User: How does a helical minibinder cover a site where exposed hydrophobic side chains lie beside arginines and the bare backbone of a glycine-rich tail? The target is a MoaD family protein from Synergistales, and the binder has 68 residues.

Target sequence: MKVLFFATFRELAGRREDQAEASTVRELLEVLSRRYGRSFHDAVLKDGAMSDQVIVLVNGHHVAHLDGEETRLNPDDQVSIFPVIGGG

Starting binder: DNEESEQEEKEDILDKIYEKFSKLYKAIKKLIEKKASKLSKKAKAAILKAYSKIIEEAFIKEVQKVFQ

The predicted pose of the binder on its target:
Amino acid sequence: MKVLFFATFRELAGRREDQAEASTVRELLEVLSRRYGRSFHDAVLKDGAMSDQVIVLVNGHHVAHLDGEETRLNPDDQVSIFPVIGGG
Amino acid sequence: DNEESEQEEKEDILDKIYEKFSKLYKAIKKLIEKKASKLSKKAKAAILKAYSKIIEEAFIKEVQKVFQ
Repeated sequence: MKVLFFATFRELAGRREDQAEASTVRELLEVLSRRYGRSFHDAVLKDGAMSDQVIVLVNGHHVAHLDGEETRLNPDDQVSIFPVIGGG
Repeated sequence: DNEESEQEEKEDILDKIYEKFSKLYKAIKKLIEKKASKLSKKAKAAILKAYSKIIEEAFIKEVQKVFQ
């Protein structure tokens, strides 16, 4: 699926967008972390789970309103990754 | 070409929405630090956390309009 990076995540990934495949949001974050390294990993994951410092949207819908980090992903989905507002 | 142009427009709109709500949070933080100086540091942090959640939900609602 297409992955869009915003704000500080553009710096962490070094690009505005990517293509990746994963079955769930958590798996996608693991794939991207292996691709982009430790700084990206620490921004999106904590103790093997999705961090509370990242906003992940699937087709514009916040994953907290879906199945959270276990939200299933399809090849046609667009995933957008933003930092939390106001967080450090 | 139309597909690429629409994708770039969507990304630009999402950028603007994120910047709008980020600036709103910063303005609220500045206001609370100025107007609520009598509150403890812990009380101010709790208020800011509550506003962060409210602003985040408003951000998400506006983003969803882009994906309609």

Model: It has to bury nonpolar surface without stranding polar groups away from water. In the starting model, binder helix 1 sets Leu14 against target Phe6, Glu11 and Asp15 by the arginines, and Tyr18 at the base of the tail. Helix 2 lays Phe59, Val63 and Phe67 across the target's sheet and an adjoining loop. All structures and binding outcomes here are computed predictions, not measurements.

User: What happens with Ser52 to Leu, in helix 2?

Model: The modelled interface is about as good as before. Serine's hydrogen bond to the backbone of target Ile85 gives way to a nonpolar contact with that residue. Binder Tyr18 and Glu56 pick up hydrogen bonds to the tail backbone, which may compensate. The starting design remains the incumbent, the best so far, on which each candidate is built.

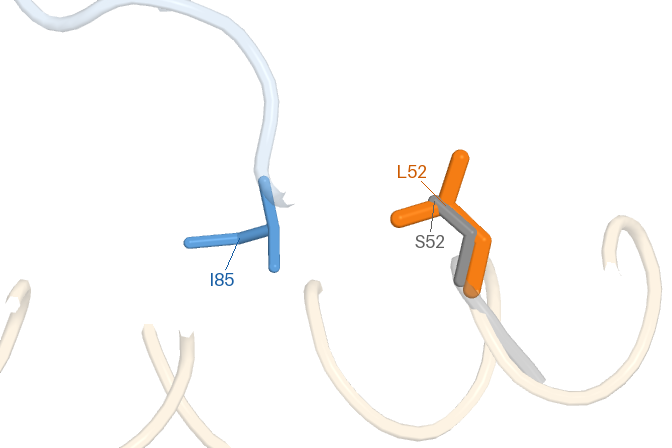
Ser52 to Leu beside target Ile85, with the old side chain gray, the new one orange and the target blue. Here and below, any dashes link polar atoms that lie close in one sampled model; only those that persist from model to model count as bonds in the text.

User: And Ser22 to Thr, in helix 1?

Model: No real change is expected, and serine stays. Either side chain only grazes target Ile85, so the added methyl group seems to bury little.

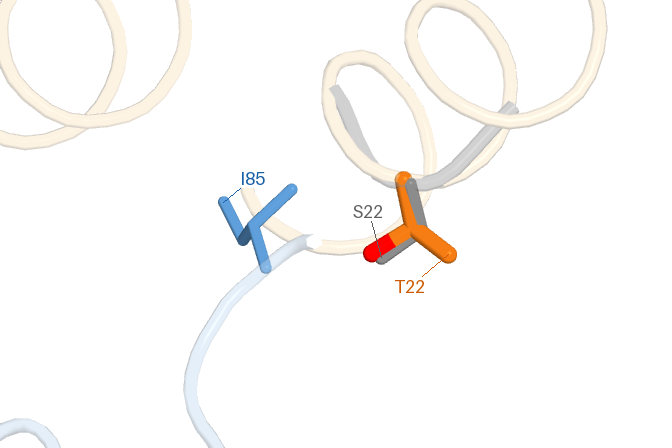
Ser22 to Thr, with target Ile85.

User: What about Lys10 to Asn, Phe21 to Tyr and Phe67 to Ala together?

Model: They are expected to hurt and are not kept. Binder Phe67 rests against target Asn59 and Gly60, which alanine hardly reaches. Position 10 loses a faint contact with target Gln78, while either ring at 21 just brushes target Ile85. Losing the ring at 67 is a plausible cause, though it is not isolated.

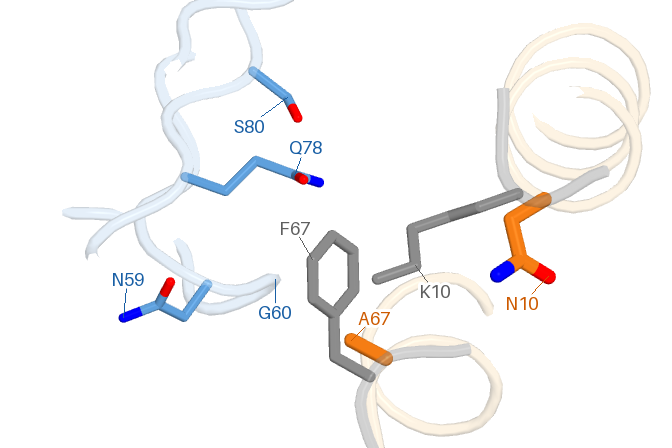
Phe67 to Ala and Lys10 to Asn, with target Asn59, Gly60, Gln78 and Ser80.

User: How does Val63 to Asp fare?

Model: The modelled interface deteriorates sharply, so valine stays. Both residues sit against target Leu57, but aspartate brings a charge to that nonpolar surface, probably shedding water with no partner in return. On the other helix, binder Asp15 also loses its contact with target Phe6 and its salt bridge to Arg16.

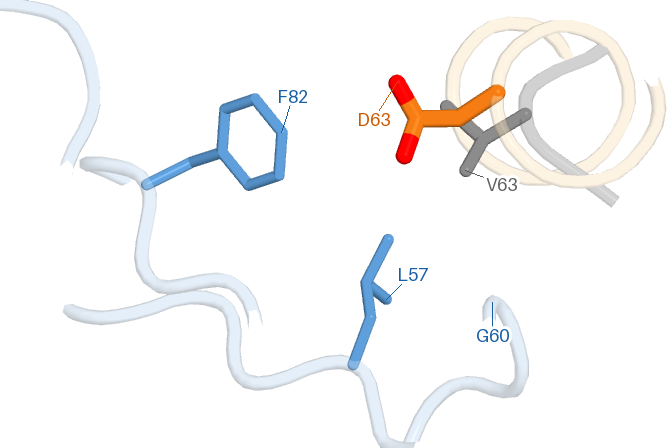
Val63 to Asp, with target Leu57, Gly60 and Phe82.

User: Suppose the candidate has Gln7 to Ala, Glu56 to Val and Glu57 to Leu.

Model: The prediction is about level, and the incumbent stands. Binder Val56 keeps glutamate's contact with target Ile55 and adds Ile85. Positions 7 and 57 give up only glancing contacts, with target Leu4, Gln78 and His65, so they may have little to lose.

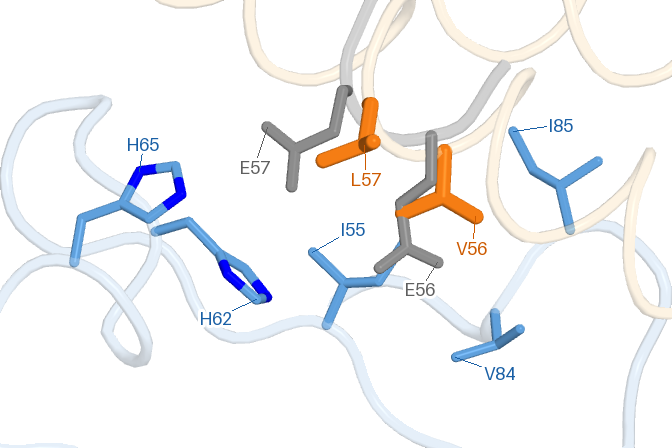
Glu56 to Val and Glu57 to Leu, with target Ile55, His65 and Ile85.

User: What of Gln7 to Pro, Tyr25 to Asn and Ile60 to Val?

Model: The modelled interface holds steady, and none is adopted. Binder Pro7 only skims target Lys2. Position 25 retains target Ile85 but loses Gly86, while position 60 retains target His62 and adds Leu57. These gains and losses may cancel.

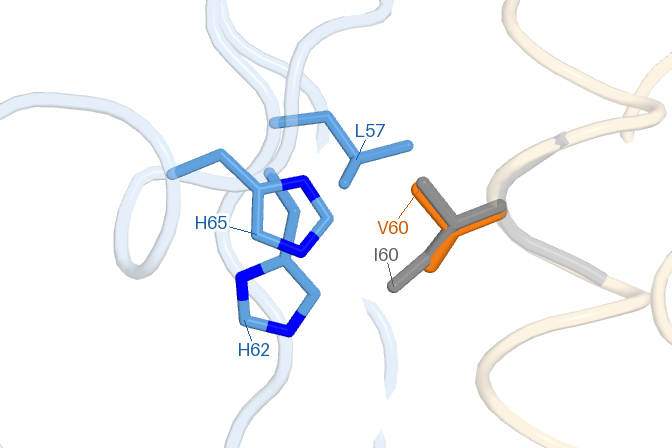
Ile60 to Val, with target Leu57, His62 and His65.

User: And Leu14 to Ser, Tyr18 to Phe and Phe59 to Tyr?

Model: This candidate is expected to hurt badly and is dropped. Binder Ser14 scarcely reaches target Phe6, which leucine covers. Without its hydroxyl, the ring at 18 loses the hydrogen bond to the backbone of target Pro83, and positions 18 and 59 both lose target Phe82. Each substitution could disturb the center of the interface, and their shares cannot be separated.

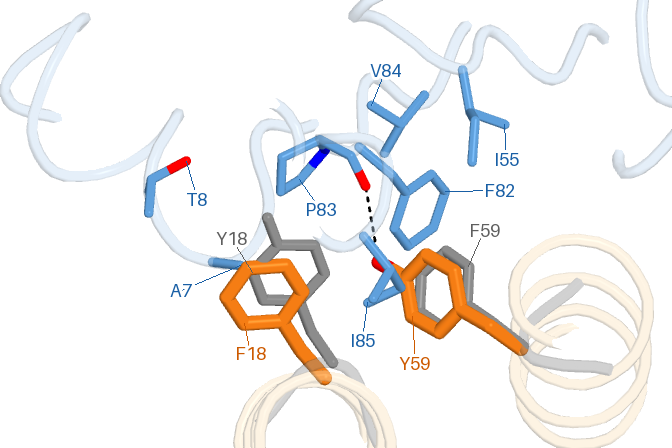
Tyr18 to Phe and Phe59 to Tyr, with target Phe82, Pro83 and Ile85 and the old binder laid onto the new pose.

User: What does Glu56 to Asn do?

Model: The modelled interface improves, making this the new incumbent. Glutamate lies against target Ile55, whereas asparagine contacts target Ile85 and hydrogen-bonds to its backbone. Binder Leu14 also gains target Phe82. A short neutral amide can both donate and accept hydrogen bonds, which likely suits the exposed tail. Removing the charge may not suffice, since the candidate containing Val56 shows no gain.

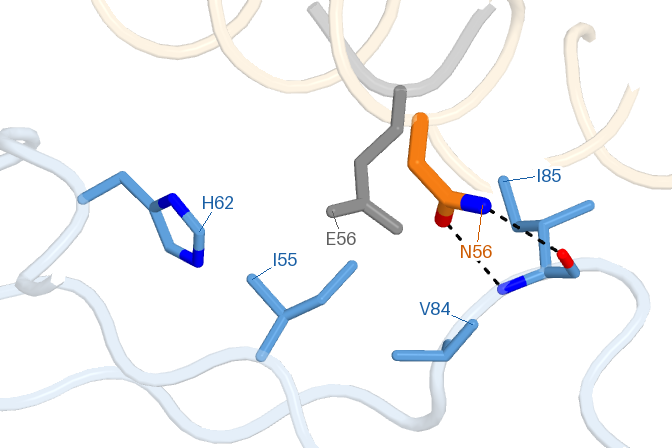
Glu56 to Asn, with target Ile55, His62, Val84 and Ile85.

User: How about Ser22 to Val, Glu57 to Ser, Phe59 to Val and Phe67 to Asn?

Model: Together they are expected to hurt, so the incumbent stays. Binder Phe59 spans target Ile55, Phe82 and Ile85, but valine manages only a light touch on Ile85. Position 67 keeps target Gly60 and loses Asn59, and position 57 loses its marginal contact with target His65. Binder Val22 fits more closely against target Ile85, apparently too little to replace the rings.

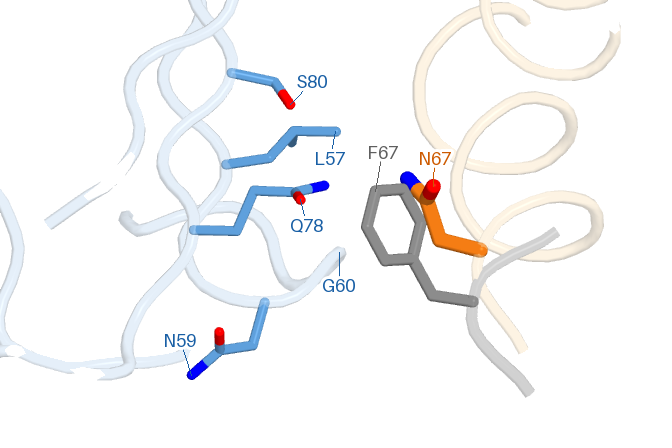
Phe67 to Asn, with target Leu57, Asn59 and Gly60.

User: What comes of Gln7 to Thr, Lys10 to Gln and Glu11 to Met?

Model: These are expected to help, and all three join Asn56 in the incumbent. Binder Glu11 touches target Leu4 and forms a salt bridge with Arg16, but sits near the like charge of target Glu17. Methionine removes that repulsion and lays a flexible nonpolar chain across target Leu4, Phe6 and Arg16, while binder Asp12 takes up a salt bridge to that arginine. Binder Thr7 and Gln10, at positions with little or no contact before, hydrogen-bond to target Lys2 and Gln78 respectively. Any of these changes could contribute.

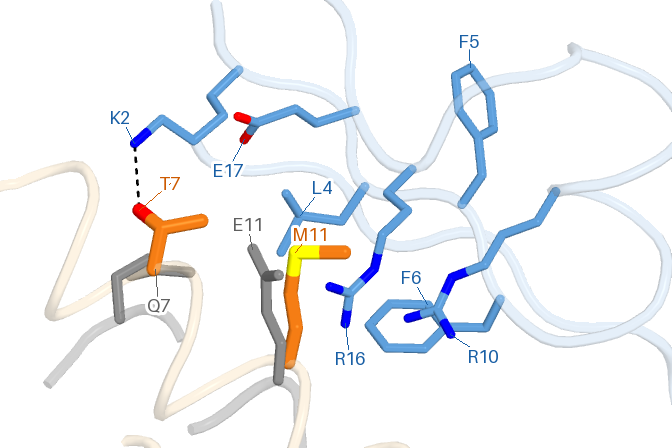
Glu11 to Met and Gln7 to Thr, with target Lys2, Leu4, Phe6, Arg16 and Glu17.

User: And Asn2 to Pro, Ser5 to Glu, Leu14 to Ala and Tyr25 to His?

Model: The modelled interface improves, and all four are carried forward. The contacts do not clearly explain why. Positions 2 and 5 stay off the target, binder Ala14 still meets target Phe6 and Phe82, and binder His25 still meets target Ile85 and Gly86. Binder Phe21 and Val63 gain packing, while Gln10 and Ser52 lose their hydrogen bonds.

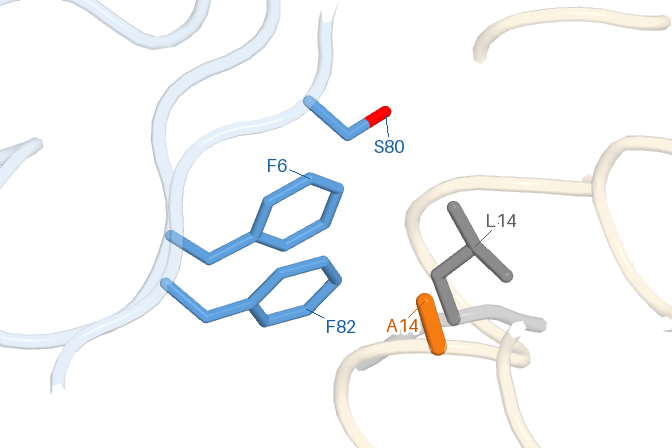
Leu14 to Ala, with target Phe6, Ser80 and Phe82.

User: What about Leu31 to Lys, Ser52 to Arg and Gln64 to Ser?

Model: Predicted binding is essentially unchanged, so the incumbent remains. Position 31 has no lasting target contact, and binder Arg52 only brushes target Gly86. Binder Gln64 lies against target Gly60 and hydrogen-bonds to the backbone of target His62. Serine bonds to the Gly60 backbone instead, perhaps an even exchange.

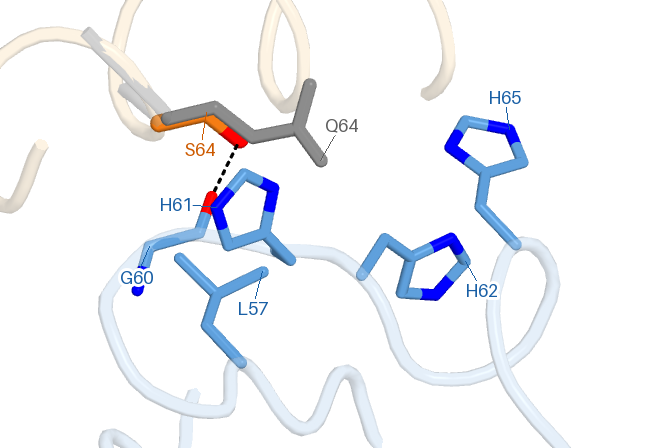
Gln64 to Ser, with target Gly60, His61 and His62.

User: And Ser52 to Arg alongside Glu19 to Ala and Lys49 to Arg?

Model: This is expected neither to help nor to hurt, and is not kept. Positions 19 and 49 make no stable contact before or after, and binder Arg52 again just reaches target Gly86. The added positive charge seems to find no partner.

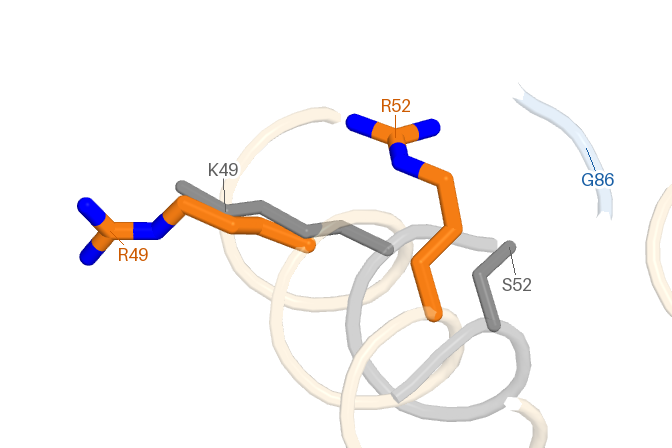
Ser52 to Arg and Lys49 to Arg, with target Gly86.

User: How do Val63 to Ile, Gln64 to Val and Phe67 to Tyr fare?

Model: The modelled interface deteriorates, and the candidate is set aside. In the incumbent, binder Phe67 now lies against target Leu4 and Phe6. Tyrosine sits instead by target Leu57 and Gly60, hydrogen-bonding to Ser80. Binder Val64 cannot keep glutamine's bond to the target His62 backbone, although Ile63 retains target Phe82 and adds Leu57. The displaced ring and lost bond may outweigh the new contacts.

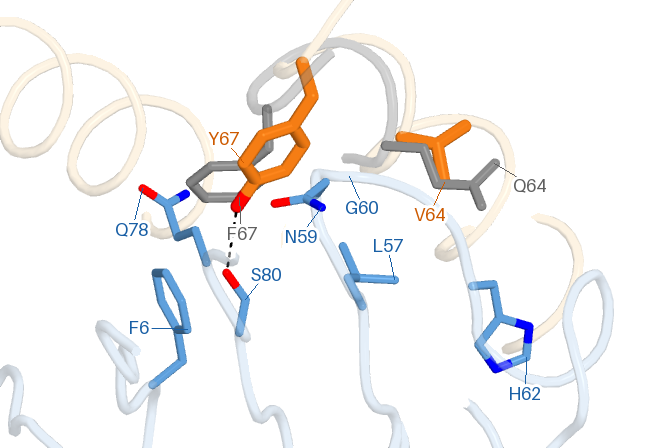
Phe67 to Tyr and Gln64 to Val, with target Phe6, Leu57, Gly60, His62 and Ser80.

User: What does Asp1 to Ser do?

Model: It makes no appreciable difference to the prediction, so aspartate stays. Neither residue engages the target from the binder's N-terminus. Binder Glu4 is no longer close to target Glu17, with no evident benefit.

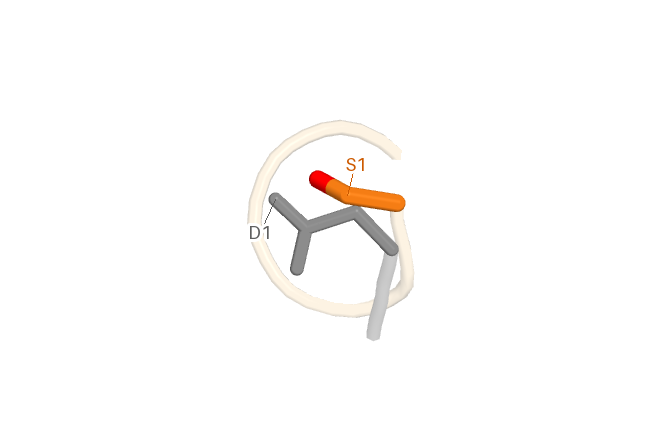
Asp1 to Ser, with no target residue near enough to draw.

User: Suppose Asp12 to Asn, Ile60 to Met and Phe67 to Ser come together.

Model: That combination is expected to hurt and is discarded. Neutral Asn12 on the binder loses the salt bridge to target Arg16, and Ser67 gives up the ring's contacts with target Leu4 and Phe6. Binder Met60 touches target Ile55 and His62 just as isoleucine does, so the other two substitutions are likelier causes.

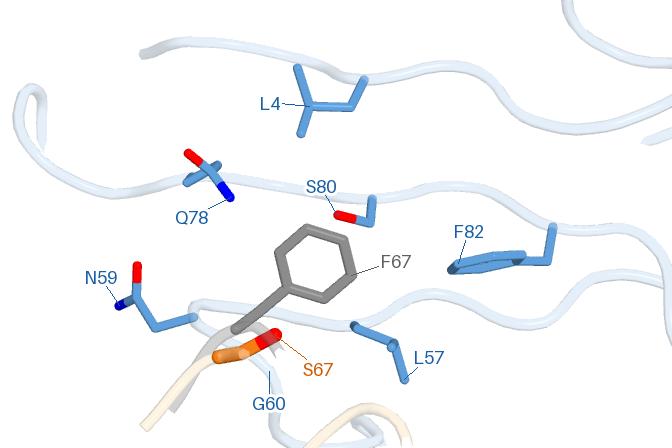
Phe67 to Ser, with target Leu4, Asn59 and Gly60.

User: What about Phe21 to Tyr alone?

Model: The modelled interface is much the same, and phenylalanine stays. Contact with target Ile85 loosens, suggesting that a close fit from this position matters little.

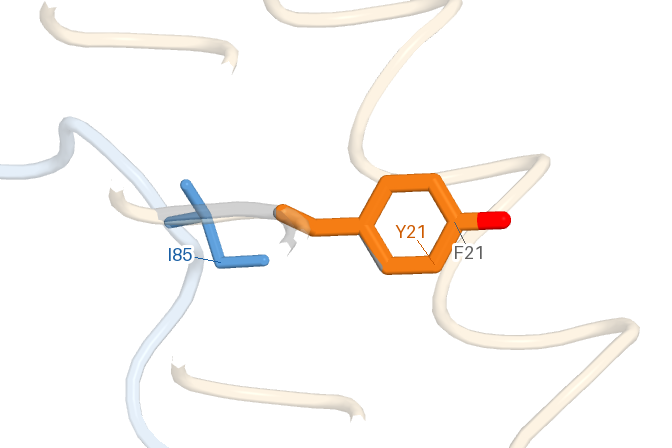
Phe21 to Tyr, with target Ile85.

User: And Gln64 to Ser alone?

Model: The expected effect is neutral, leaving glutamine in place. The hydrogen bond again moves from the backbone of target His62 to that of Gly60, so this loop appears to accept either polar side chain.

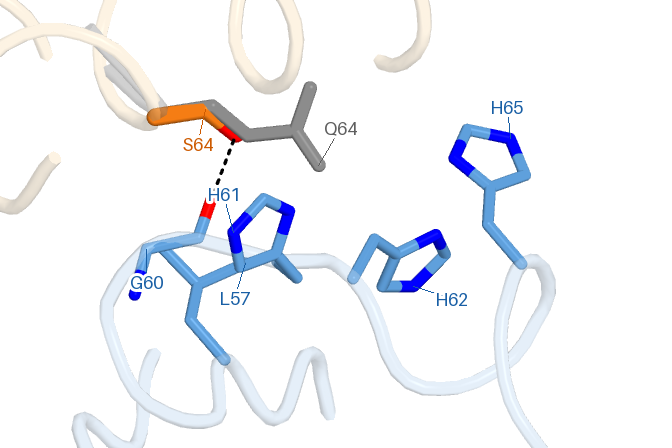
Gln64 to Ser, with target Leu57, Gly60 and His62.

User: What happens with Phe21 to Leu, Phe59 to Lys, Ile60 to Leu and Phe67 to Ile?

Model: The modelled interface deteriorates severely, and the incumbent is retained. The candidate cannot be placed reliably on the target, so its contacts are unknown. In the incumbent, these positions cover target Leu4, Phe6, Ile55, His62, Phe82 and Ile85. Lysine at 59 would bring charge into a hydrophobic cluster, a plausible but unisolated cause.

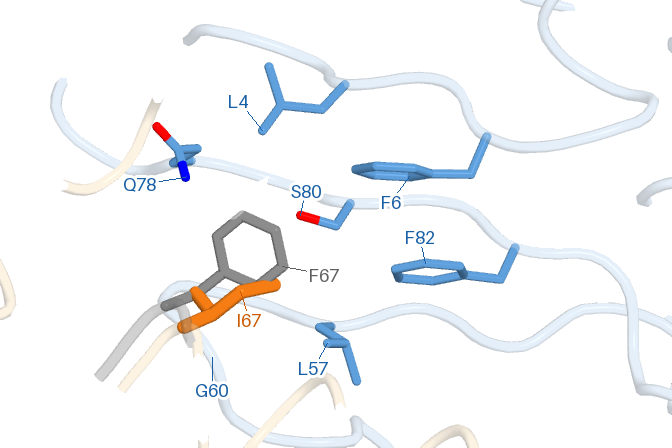
Phe67 to Ile, with target Leu4, Phe6 and Phe82 and the variant laid onto the earlier design's pose.

User: Which design comes out best overall?

Model: The incumbent, whose predicted interface is confident and far better than the starting one. It carries Asn2 to Pro, Ser5 to Glu, Gln7 to Thr, Lys10 to Gln, Glu11 to Met, Leu14 to Ala, Tyr25 to His and Glu56 to Asn.

Final binder: DPEEEETEEQMDIADKIYEKFSKLHKAIKKLIEKKASKLSKKAKAAILKAYSKIINEAFIKEVQKVFQ

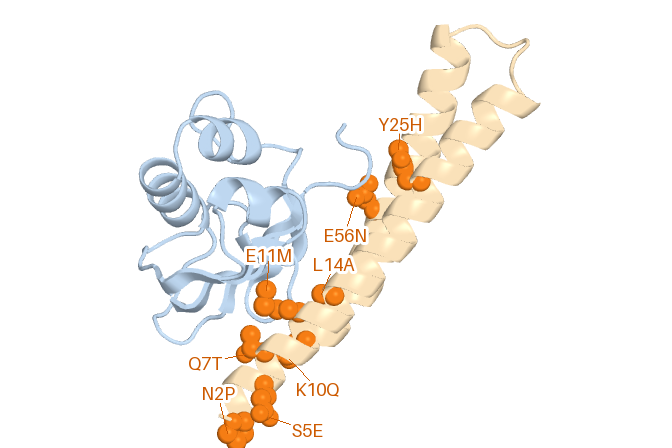
The final complex, with the target pale blue, the binder pale orange and side chains that differ from the start as orange spheres.

User: So what does this target want from a binder?

Model: The predictions favor a nonpolar center bordered by well-placed polar groups. Binder Phe59 covers target Ile55, Phe82 and Ile85, with Val63 alongside, and binder Phe67 covers target Leu4 and Phe6. Every candidate replacing either phenylalanine fares worse, though always with other substitutions present.

Along the target's tail, they favor side chains that hydrogen-bond to backbone: binder Tyr18 to target Pro83, and binder Asn56 to target Ile85. Asn56 is the only gain traced to a single substitution. On helix 1, they favor Met11 over the target's sheet and Thr7 by target Lys2, with binder Asp12 and Asp15 pairing with target Arg16 and Arg10. Alanine suffices at binder position 14, and either glutamine or serine serves at 64.

The predictions argue against aspartate at 63 and, less directly, against charge at 59, replacing the rings at 59 or 67 even with tyrosine, and removing the Tyr18 hydroxyl or the Asp12 charge.